Researcher: The target is putative paraquat-inducible protein A from Sphingomonadaceae, possibly a single domain of it: MSFPNETLDAAHRHSANHKAELERSEVCGCFFCEKAFAVKDIAEWVDDESGTALCPRCGVDAVIGSASGFPVADAKFIGAMRERWFN

The starting nanobody, numbered sequentially along the chain, is: QVQLVESGGGLVQAGGSLRLSCAASGSISNTYLMGWYRQAPGKQRELVAAISIFGVPLYADSVKGRFTISRDNAKNTVYLQMNSLKPGDTAVYYCNLRDRYGYYRDAYWGQGTQVTVSS

Predicted structure:
């Protein structure tokens, strides 16, 4: 069963202005390249209101942290996010 | 503002090749995604390929192994090498740039270039 669009839209709202949330996250996932990584691996941040991460593997601002409550390391979830937002 | 200029489309027989180019100019931040979408008559626009500033590509399943996207960051130009073309690849191909910190946090679109693959 695929994820509902409402879930994928809610998760997308956690992909920006999220520095504090990422710093509380055990794992981060990128829904462009589908790689997972620790917040310490993030080298570049957009200087916006609260900080937006750039994926350390691909450079796209498509990062969500596990502290969001979404299953960011689950390949099915990250794949569904990629399909919704990059298709 | 960002302007996208596409080139390289045309008519080709099935099994043939074409190379598309798209040059971006204007106020572009130091982080952006470029790529190609296509739209056939009566169909929804679909992603063909995208490439990040780090050179990491994303391909639609229908084109994997046949199309190759690349970019020249010094020229803000993206290329799509299309090999083994099929009649189902016939579409208008649109260059796309997504710039989070340009003048808008929106996508920019070229005017499109027609690719027609005859059987």
């Amino acid at each position: 069963m695929s994820f509902p669009n409402e879930t994928l839209d809610a998760a997308h709202r956690h992909s920006a202005n999220h520095k504090a949330e990422l710093e509380r996250s055990e794992v981060c996932g990128c829904f462009f390249c589908e790689k997972a990584f620790a917040v310490k691996d993030i080298a570049e941040w957009v200087d916006d209101e609260s900080g937006t991460a750039l994926c350390p593997r691909c450079g796209v601002d498509a990062v969500i942290g596990s502290a969001s409550g979404f299953p960011v390391a689950d390949a099915k979830f990250i794949g569904a996010m990629r399909e919704r937002w990059f298709n | 503002q960002v302007q996208l200029v596409e080139s390289g489309g045309g008519l080709v027989q099935a099994g043939g090749s074409l190379r598309l180019s798209c040059a971006a100019s204007g106020s572009i931040s130091n982080t952006y995604l470029m790529g190609w979408y296509r739209q056939a008559p009566g169909k929804q626009r679909e992603l063909v390929a995208a490439i990040s500033i780090f050179g990491v590509p994303l391909y639609a399943d229908s084109v994997k192994g046949r199309f190759t996207i690349s970019r020249d960051n010094a020229k803000n130009t993206v290329y799509l090498q299309m090999n083994s073309l099929k009649p189902g690849d016939t579409a208008v191909y649109y260059c796309n740039l997504r710039d989070r910190y340009g003048y808008y946090r929106d996508a920019y679109w070229g005017q499109g270039t027609q690719v027609t693959v005859s059987s």

Modeller: Every structure and outcome here is a prediction, and none comes from measurement.

Researcher: What happens with Arg98→Ile and Arg100→Leu in CDR3?

Modeller: The variant ranks lower, so the starting design remains the parent. Ile98 gives up a faint contact with target Trp85 and Phe86. Position 100 trades target Val46 for Val60 and stays beside Asp61, an acid that probably suits arginine better than leucine.

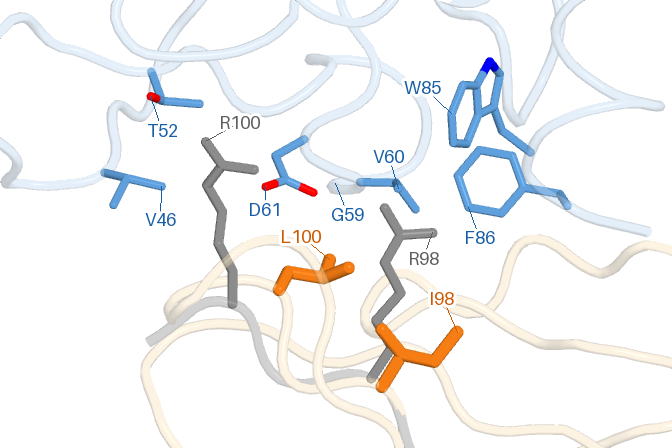
Arg98→Ile and Arg100→Leu near target Val46, Asp61 and Phe86, with old side chains gray, new ones orange and target residues blue. Throughout, dashed lines are the polar contacts of just the one model drawn; the description keeps to bonds found in a majority of the models.

Researcher: How about Leu33→Tyr in CDR1 with Ser52→Asn in CDR2?

Modeller: They are predicted to impair binding severely. In the parent, Leu33 rests against target Phe32 and Phe86, while Ser52 hydrogen-bonds to the backbone of target Cys58. The variant cannot be placed reliably, perhaps because larger side chains crowd this spot.

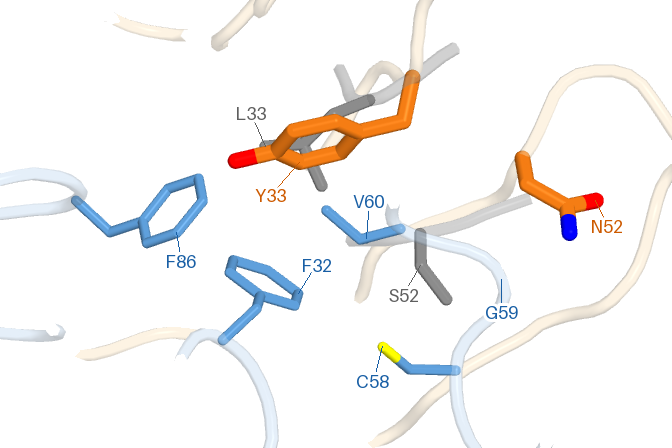
Leu33→Tyr and Ser52→Asn with target Phe32, Cys58 and Phe86.

Researcher: And the same positions as Leu33→Met and Ser52→Met?

Modeller: This ranks far lower too, again without a dependable binding mode. Methionine is flexible, but it is much longer than serine and lacks the hydroxyl that bonds to the target backbone.

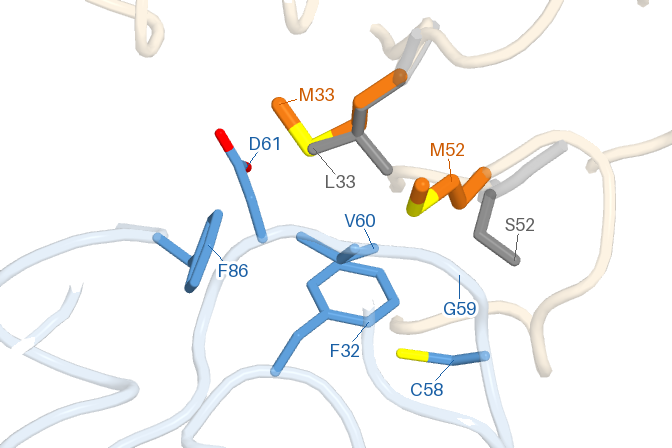
Leu33→Met and Ser52→Met, overlaid on the parent's pose, with target Phe32, Cys58 and Phe86.

Researcher: What about Phe54→Ile in CDR2 and Arg105→Glu in CDR3?

Modeller: The pair is predicted to impair binding. Phe54 lies across target Arg57, Cys58 and Gly59, whereas isoleucine reaches only Cys58, and the nanobody shifts. Position 105 has no lasting contact either way, though the charge reversal could matter near the target's acidic loops.

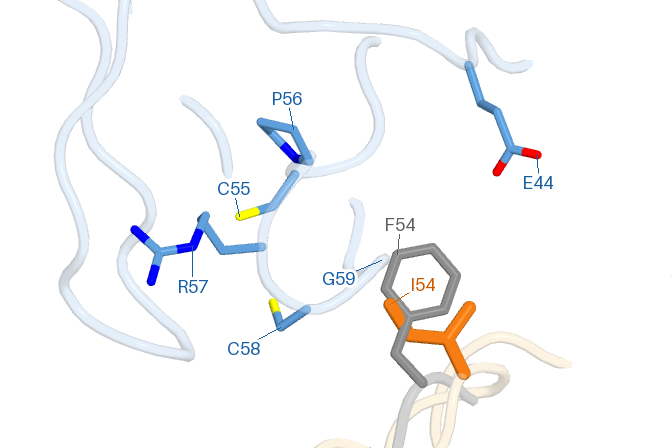
Phe54→Ile beside target Arg57, Cys58 and Gly59.

Researcher: Suppose Leu33→Met is paired with Arg100→Thr.

Modeller: That ranks lower. Met33 keeps target Phe32 and Phe86, but the short Thr100 loses Val46 and only grazes Val60 and Asp61. Since Met33 can be accommodated here, Ser52→Met was probably the main problem in the double methionine variant.

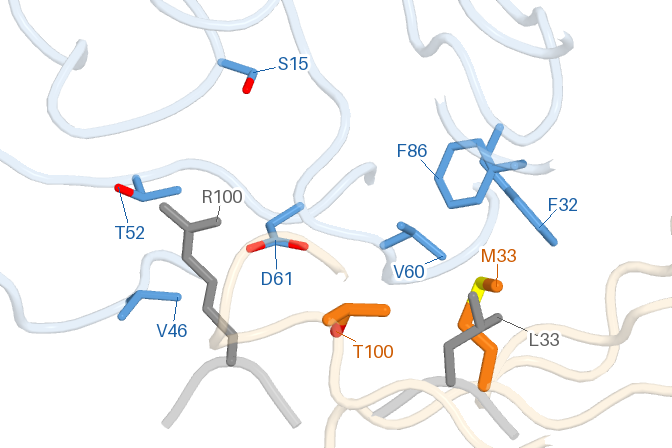
Leu33→Met and Arg100→Thr with target Phe32, Val46, Asp61 and Phe86.

Researcher: What do Tyr32→Gln in CDR1 and Phe54→Leu do?

Modeller: Together they are predicted to improve binding, and this variant becomes the parent. Position 32 has no stable contact before or after, and Leu54 keeps target Cys58 and Gly59 while losing Arg57. The gains appear in CDR3: Arg100 forms a salt bridge with target Asp48, and Tyr101 gains a backbone hydrogen bond with Asp61 and contact with Phe86. The loop may settle better, but neither mutation can be credited alone.

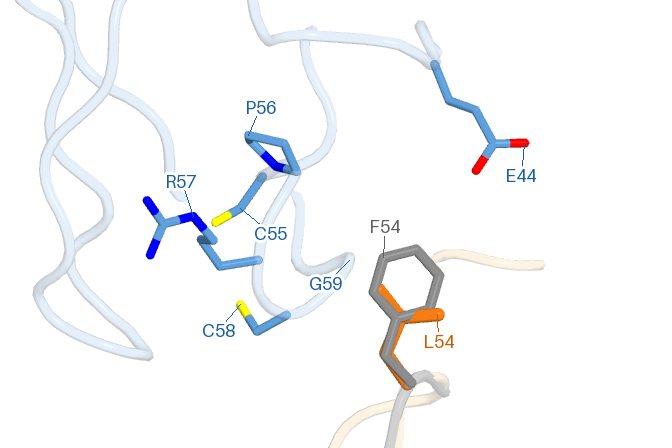
Phe54→Leu beside target Arg57, Cys58 and Gly59.

Researcher: How do Gly102→Arg and Tyr103→Ser fare in CDR3?

Modeller: They rank below the new parent. Where glycine made only glancing contacts, Arg102 hydrogen-bonds to target His12 and Ser15, meets Phe31 and Phe86, and pairs with Asp61. However, Ser103 loses tyrosine's hold on target Ala16 and Asn17, and the Arg100 bridge to target Asp48 breaks. Those losses seem to outweigh the gains.

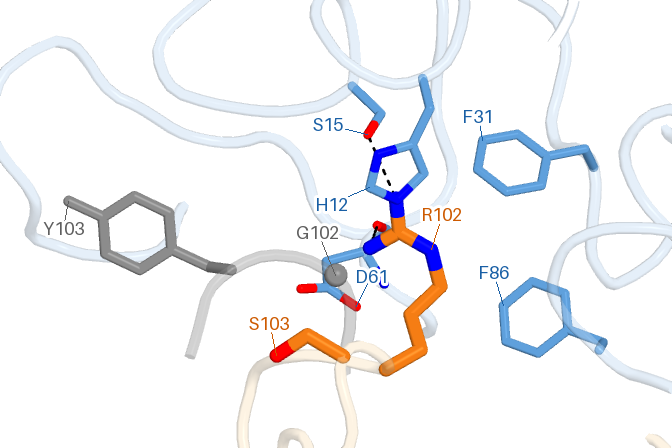
Gly102→Arg and Tyr103→Ser near target His12, Ser15 and Asp61, with the parent overlaid on the new pose.

Researcher: And Tyr103→Ser with Thr31→Ile in CDR1?

Modeller: Binding is predicted to be impaired. Ile31 lacks threonine's contact with target Leu54, and Ser103 again leaves Ala16 and Asn17. The binder's Arg100 also lets go of target Val46 and Asp48, so both loops lose support.

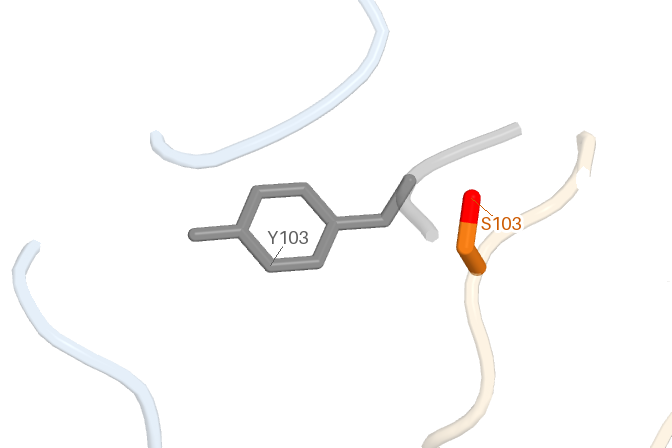
Tyr103→Ser, with the parent overlaid on the new pose and no target residue close enough to draw.

Researcher: What about Asn30→Gly in CDR1 with Tyr101→Leu and Gly102→Arg?

Modeller: The trio ranks lower. Gly30 drops light contacts with target Glu44, Leu54 and Gly59. Leu101 loses tyrosine's hydrogen bonds with target Asp61 and Trp85 and its contact with Phe86, while Arg102 merely brushes Ala16 and Asn17. Little replaces what is lost.

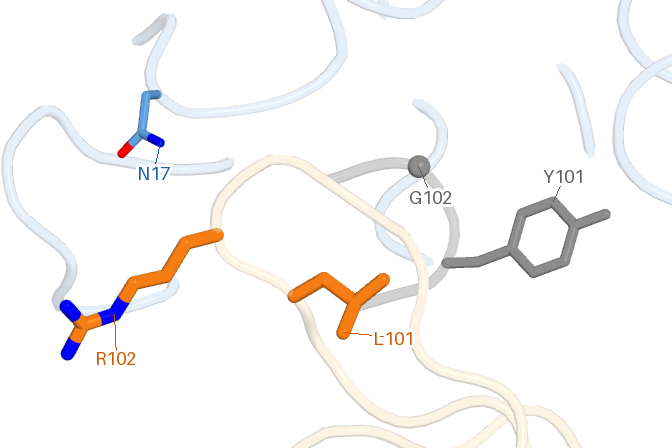
Tyr101→Leu and Gly102→Arg near target Asn17, with the parent overlaid on the new pose.

Researcher: And only Asn30→Gly and Gly102→Arg?

Modeller: That also ranks below the parent, so Tyr101→Leu was not the whole explanation. The nanobody moves, and neither new residue finds a steady partner. Tyr101 still loses its links to target Asp61 and Phe86, and Arg100 its bridge to Asp48.

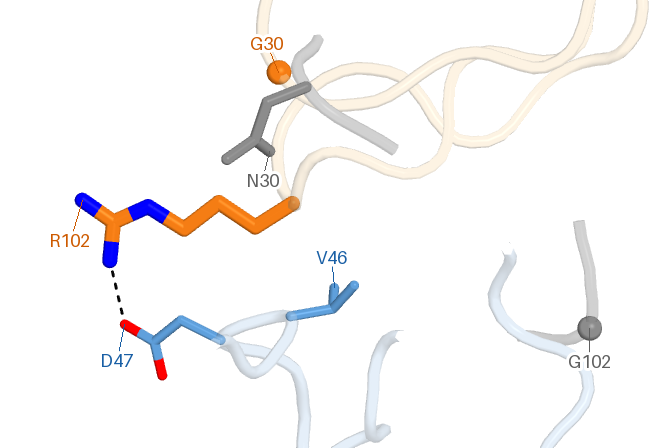
Asn30→Gly and Gly102→Arg with target Val46 and Asp47, the parent overlaid on the new pose.

Researcher: What comes of Leu58→Tyr in CDR2 with Arg98→Met?

Modeller: These are predicted to impair binding. Tyr58 keeps target Phe32 and replaces packing against Arg82 with a hydrogen bond, while Met98 settles against Phe86. But framework Leu47 leaves target Asn87, and CDR3 loses bonds to Asp48 and Asp61. The local gains apparently cost more elsewhere.

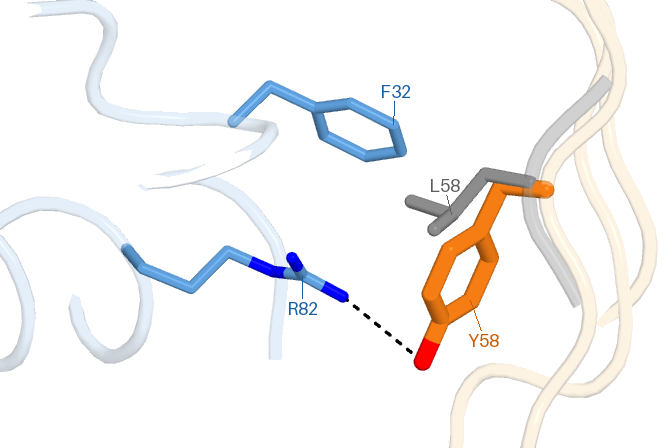
Leu58→Tyr beside target Phe32 and Arg82, with the parent overlaid on the new pose.

Researcher: How about Asn30→Phe and Ser52→Gly?

Modeller: The variant ranks far lower. Phe30 finds no partner, and Gly52 loses the hydrogen bond to target Cys58, hardly reaching it. The Arg100 bridge to target Asp48 goes too. Smallness alone seems insufficient at 52, although Phe30 may share the blame.

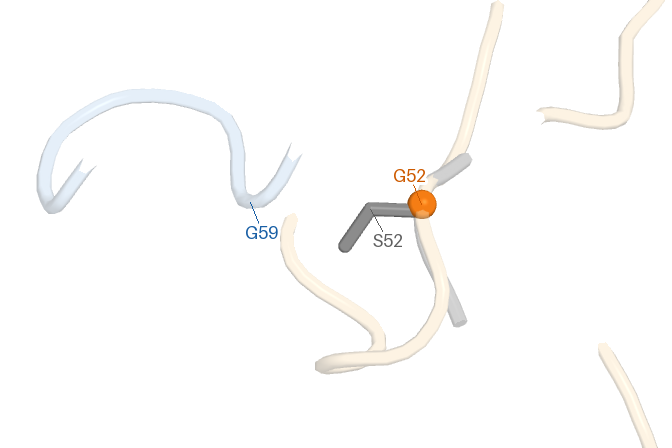
Ser52→Gly near target Gly59, with the parent overlaid on the new pose.

Researcher: And Asn30→Tyr, Leu54→Ile and Tyr103→His together?

Modeller: They are predicted to impair binding strongly. Tyr30 hydrogen-bonds to target Glu44, Ile54 retains Cys58 and Gly59, and His103 moves from Ala16 and Asn17 to Trp85. Meanwhile, binder Ser52 loses its packing against target Cys58, and Leu47 leaves Asn87. Isoleucine's branching near the backbone might disturb CDR2, but the contacts do not clearly explain so large a drop.

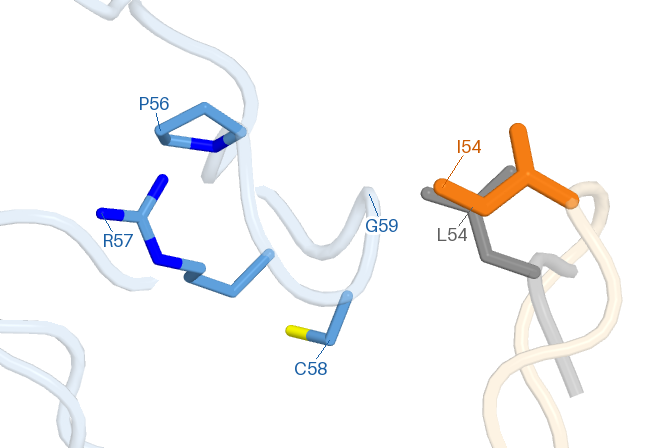
Leu54→Ile beside target Cys58 and Gly59.

Researcher: What of Leu33→Ile and Ser52→Gln with Ile53→Phe in CDR2?

Modeller: This ranks far lower, and its placement is too uncertain to assign contacts. Ile53 only skimmed target Cys58 and Gly59. Gln52 is another enlargement of the serine, consistent with limited room against the target backbone, though it is not tested alone.

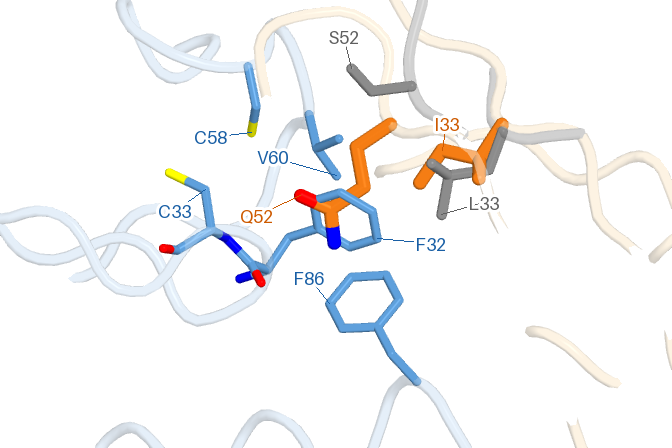
Ser52→Gln and Leu33→Ile, overlaid on the parent's pose, with target Phe32, Cys58 and Phe86.

Researcher: What if Gly102→Arg and Tyr103→Ser come with Asp106→Leu, also in CDR3?

Modeller: The combination is predicted to improve binding and becomes the parent. Arg102 now forms a salt bridge with target Asp47, and Ser103 sits loosely by Asp48 and Glu49. Binder Arg105 joins in, bonding to target Ser15 and Asp61, while Tyr101 releases Asp61 and Phe86.

The first two mutations ranked lower by themselves, so Asp106→Leu makes the difference in this background, despite having no stable target contact. Removing its negative charge may free the arginines or reshape the loop.

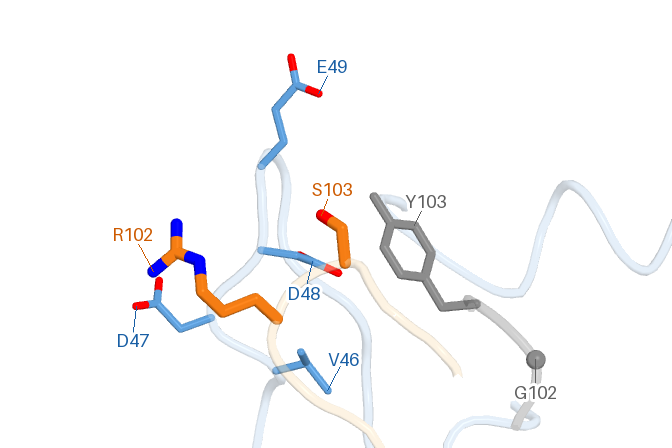
Gly102→Arg and Tyr103→Ser near target Asp47, Asp48 and Glu49, with the previous parent overlaid on the new pose.

Researcher: How do Ile53→Leu, Leu54→Met and Arg105→Asn compare with that parent?

Modeller: They rank far lower. The nanobody shifts, Leu53 drifts off the target, and Met54 keeps target Gly59 but loses Cys58. Asn105, short and neutral, makes none of arginine's bonds to target Ser15 and Asp61, plausibly a major cost.

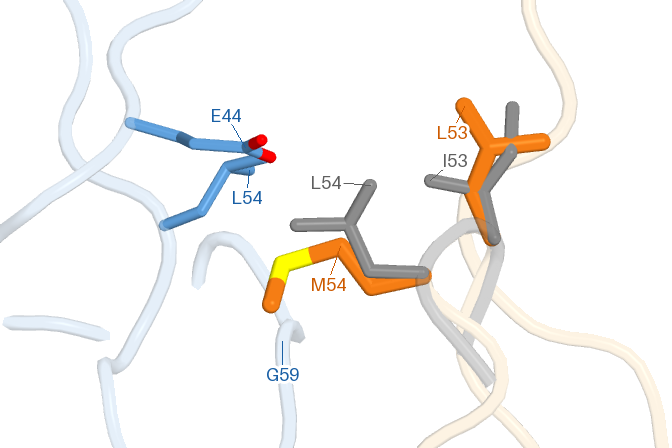
Ile53→Leu and Leu54→Met near target Glu44, Leu54 and Gly59, with the parent overlaid on the new pose.

Researcher: And Arg98→Asp, Arg102→His and Ser103→Arg?

Modeller: Binding is predicted to be greatly impaired. In this parent, Arg98 hydrogen-bonds to the backbone of target Trp85 and leans on Phe86, and aspartate does neither. His102 loses the bridge to target Asp47, while Arg103 only grazes His12 and Asp61. Where an arginine sits evidently matters.

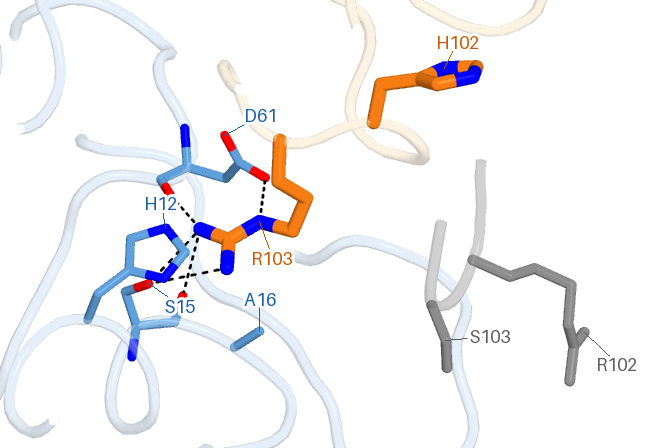
Arg102→His and Ser103→Arg near target His12, Ser15 and Asp61, with the parent overlaid on the new pose.

Researcher: What about Asp99→Gln and Tyr104→Leu in CDR3?

Modeller: The pair ranks lower, although neither position holds the target before or after. Binder Arg98, Arg100 and Arg105 lose bonds to target Trp85, Asp48 and Ser15, respectively, while Tyr101 regains one with Asp61. The original residues may support the loop's shape.

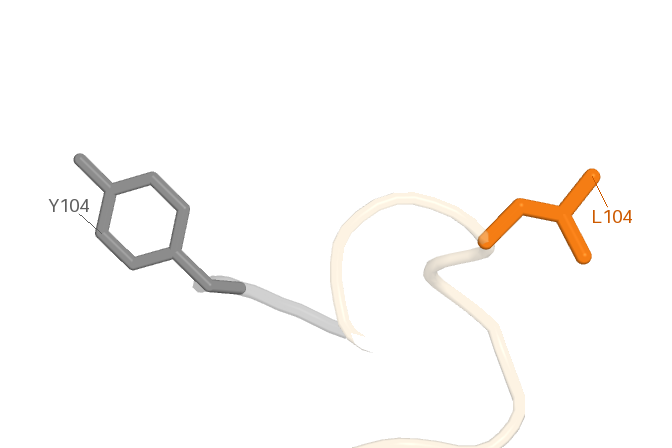
Tyr104→Leu, with the parent overlaid on the new pose and no target residue near enough to show.

Researcher: And Gln32→Val, Leu33→Ile and Arg100→Lys?

Modeller: These are predicted to impair binding markedly. Position 32 moves from target Asp61, which glutamine touches in this parent, to Val60, and Ile33 keeps leucine's partners. Lys100 loses target Val46 and the bridges to Asp48 and Asp61. The nanobody shifts, and Arg105 loses its bonds too. Lysine preserves the charge but may lack the broad hydrogen-bonding group needed between two acids.

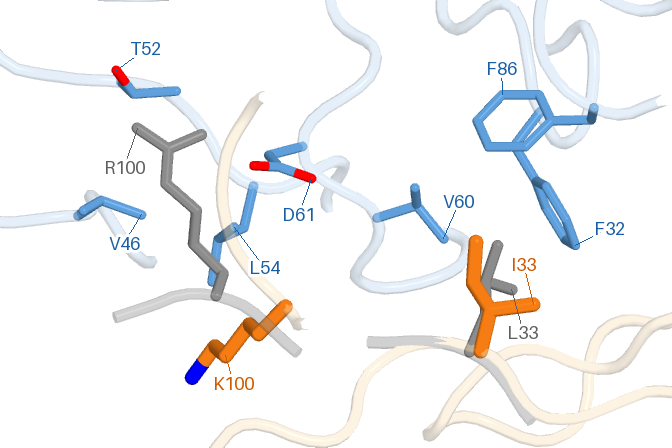
Arg100→Lys and Leu33→Ile with target Phe32, Val46, Asp61 and Phe86.

Researcher: Which design ranks highest overall?

Modeller: The one carrying Tyr32→Gln, Phe54→Leu, Gly102→Arg, Tyr103→Ser and Asp106→Leu. It ranks far above the start and has a confidently predicted interface: QVQLVESGGGLVQAGGSLRLSCAASGSISNTQLMGWYRQAPGKQRELVAAISILGVPLYADSVKGRFTISRDNAKNTVYLQMNSLKPGDTAVYYCNLRDRYRSYRLAYWGQGTQVTVSS

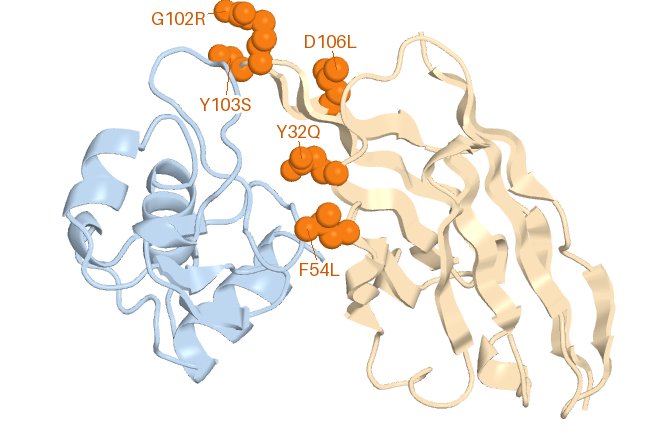
The whole final complex, with the target pale blue, the binder pale orange and side chains that differ from the start as orange spheres.

Researcher: What does this target want from a binder?

Modeller: The predictions favor a nonpolar core: binder Leu33, Ala50 and Leu58 around target Phe32, with Leu33 also reaching Val60 and Phe86. At target Cys58, they favor a small hydroxyl side chain at binder position 52, flanked by Leu54 and Val56. In CDR3, they favor arginines: 98 at target Trp85 and Phe86, 100 at Asp48 and Asp61, 102 at Asp47, and 105 at Ser15 and Asp61, supported by leucine rather than aspartate at 106.

They argue against replacing Ser52 or these arginines, and against assuming that CDR3 residues without target contacts are free to change. Because the mutations came in groups, most of these individual preferences remain inferences.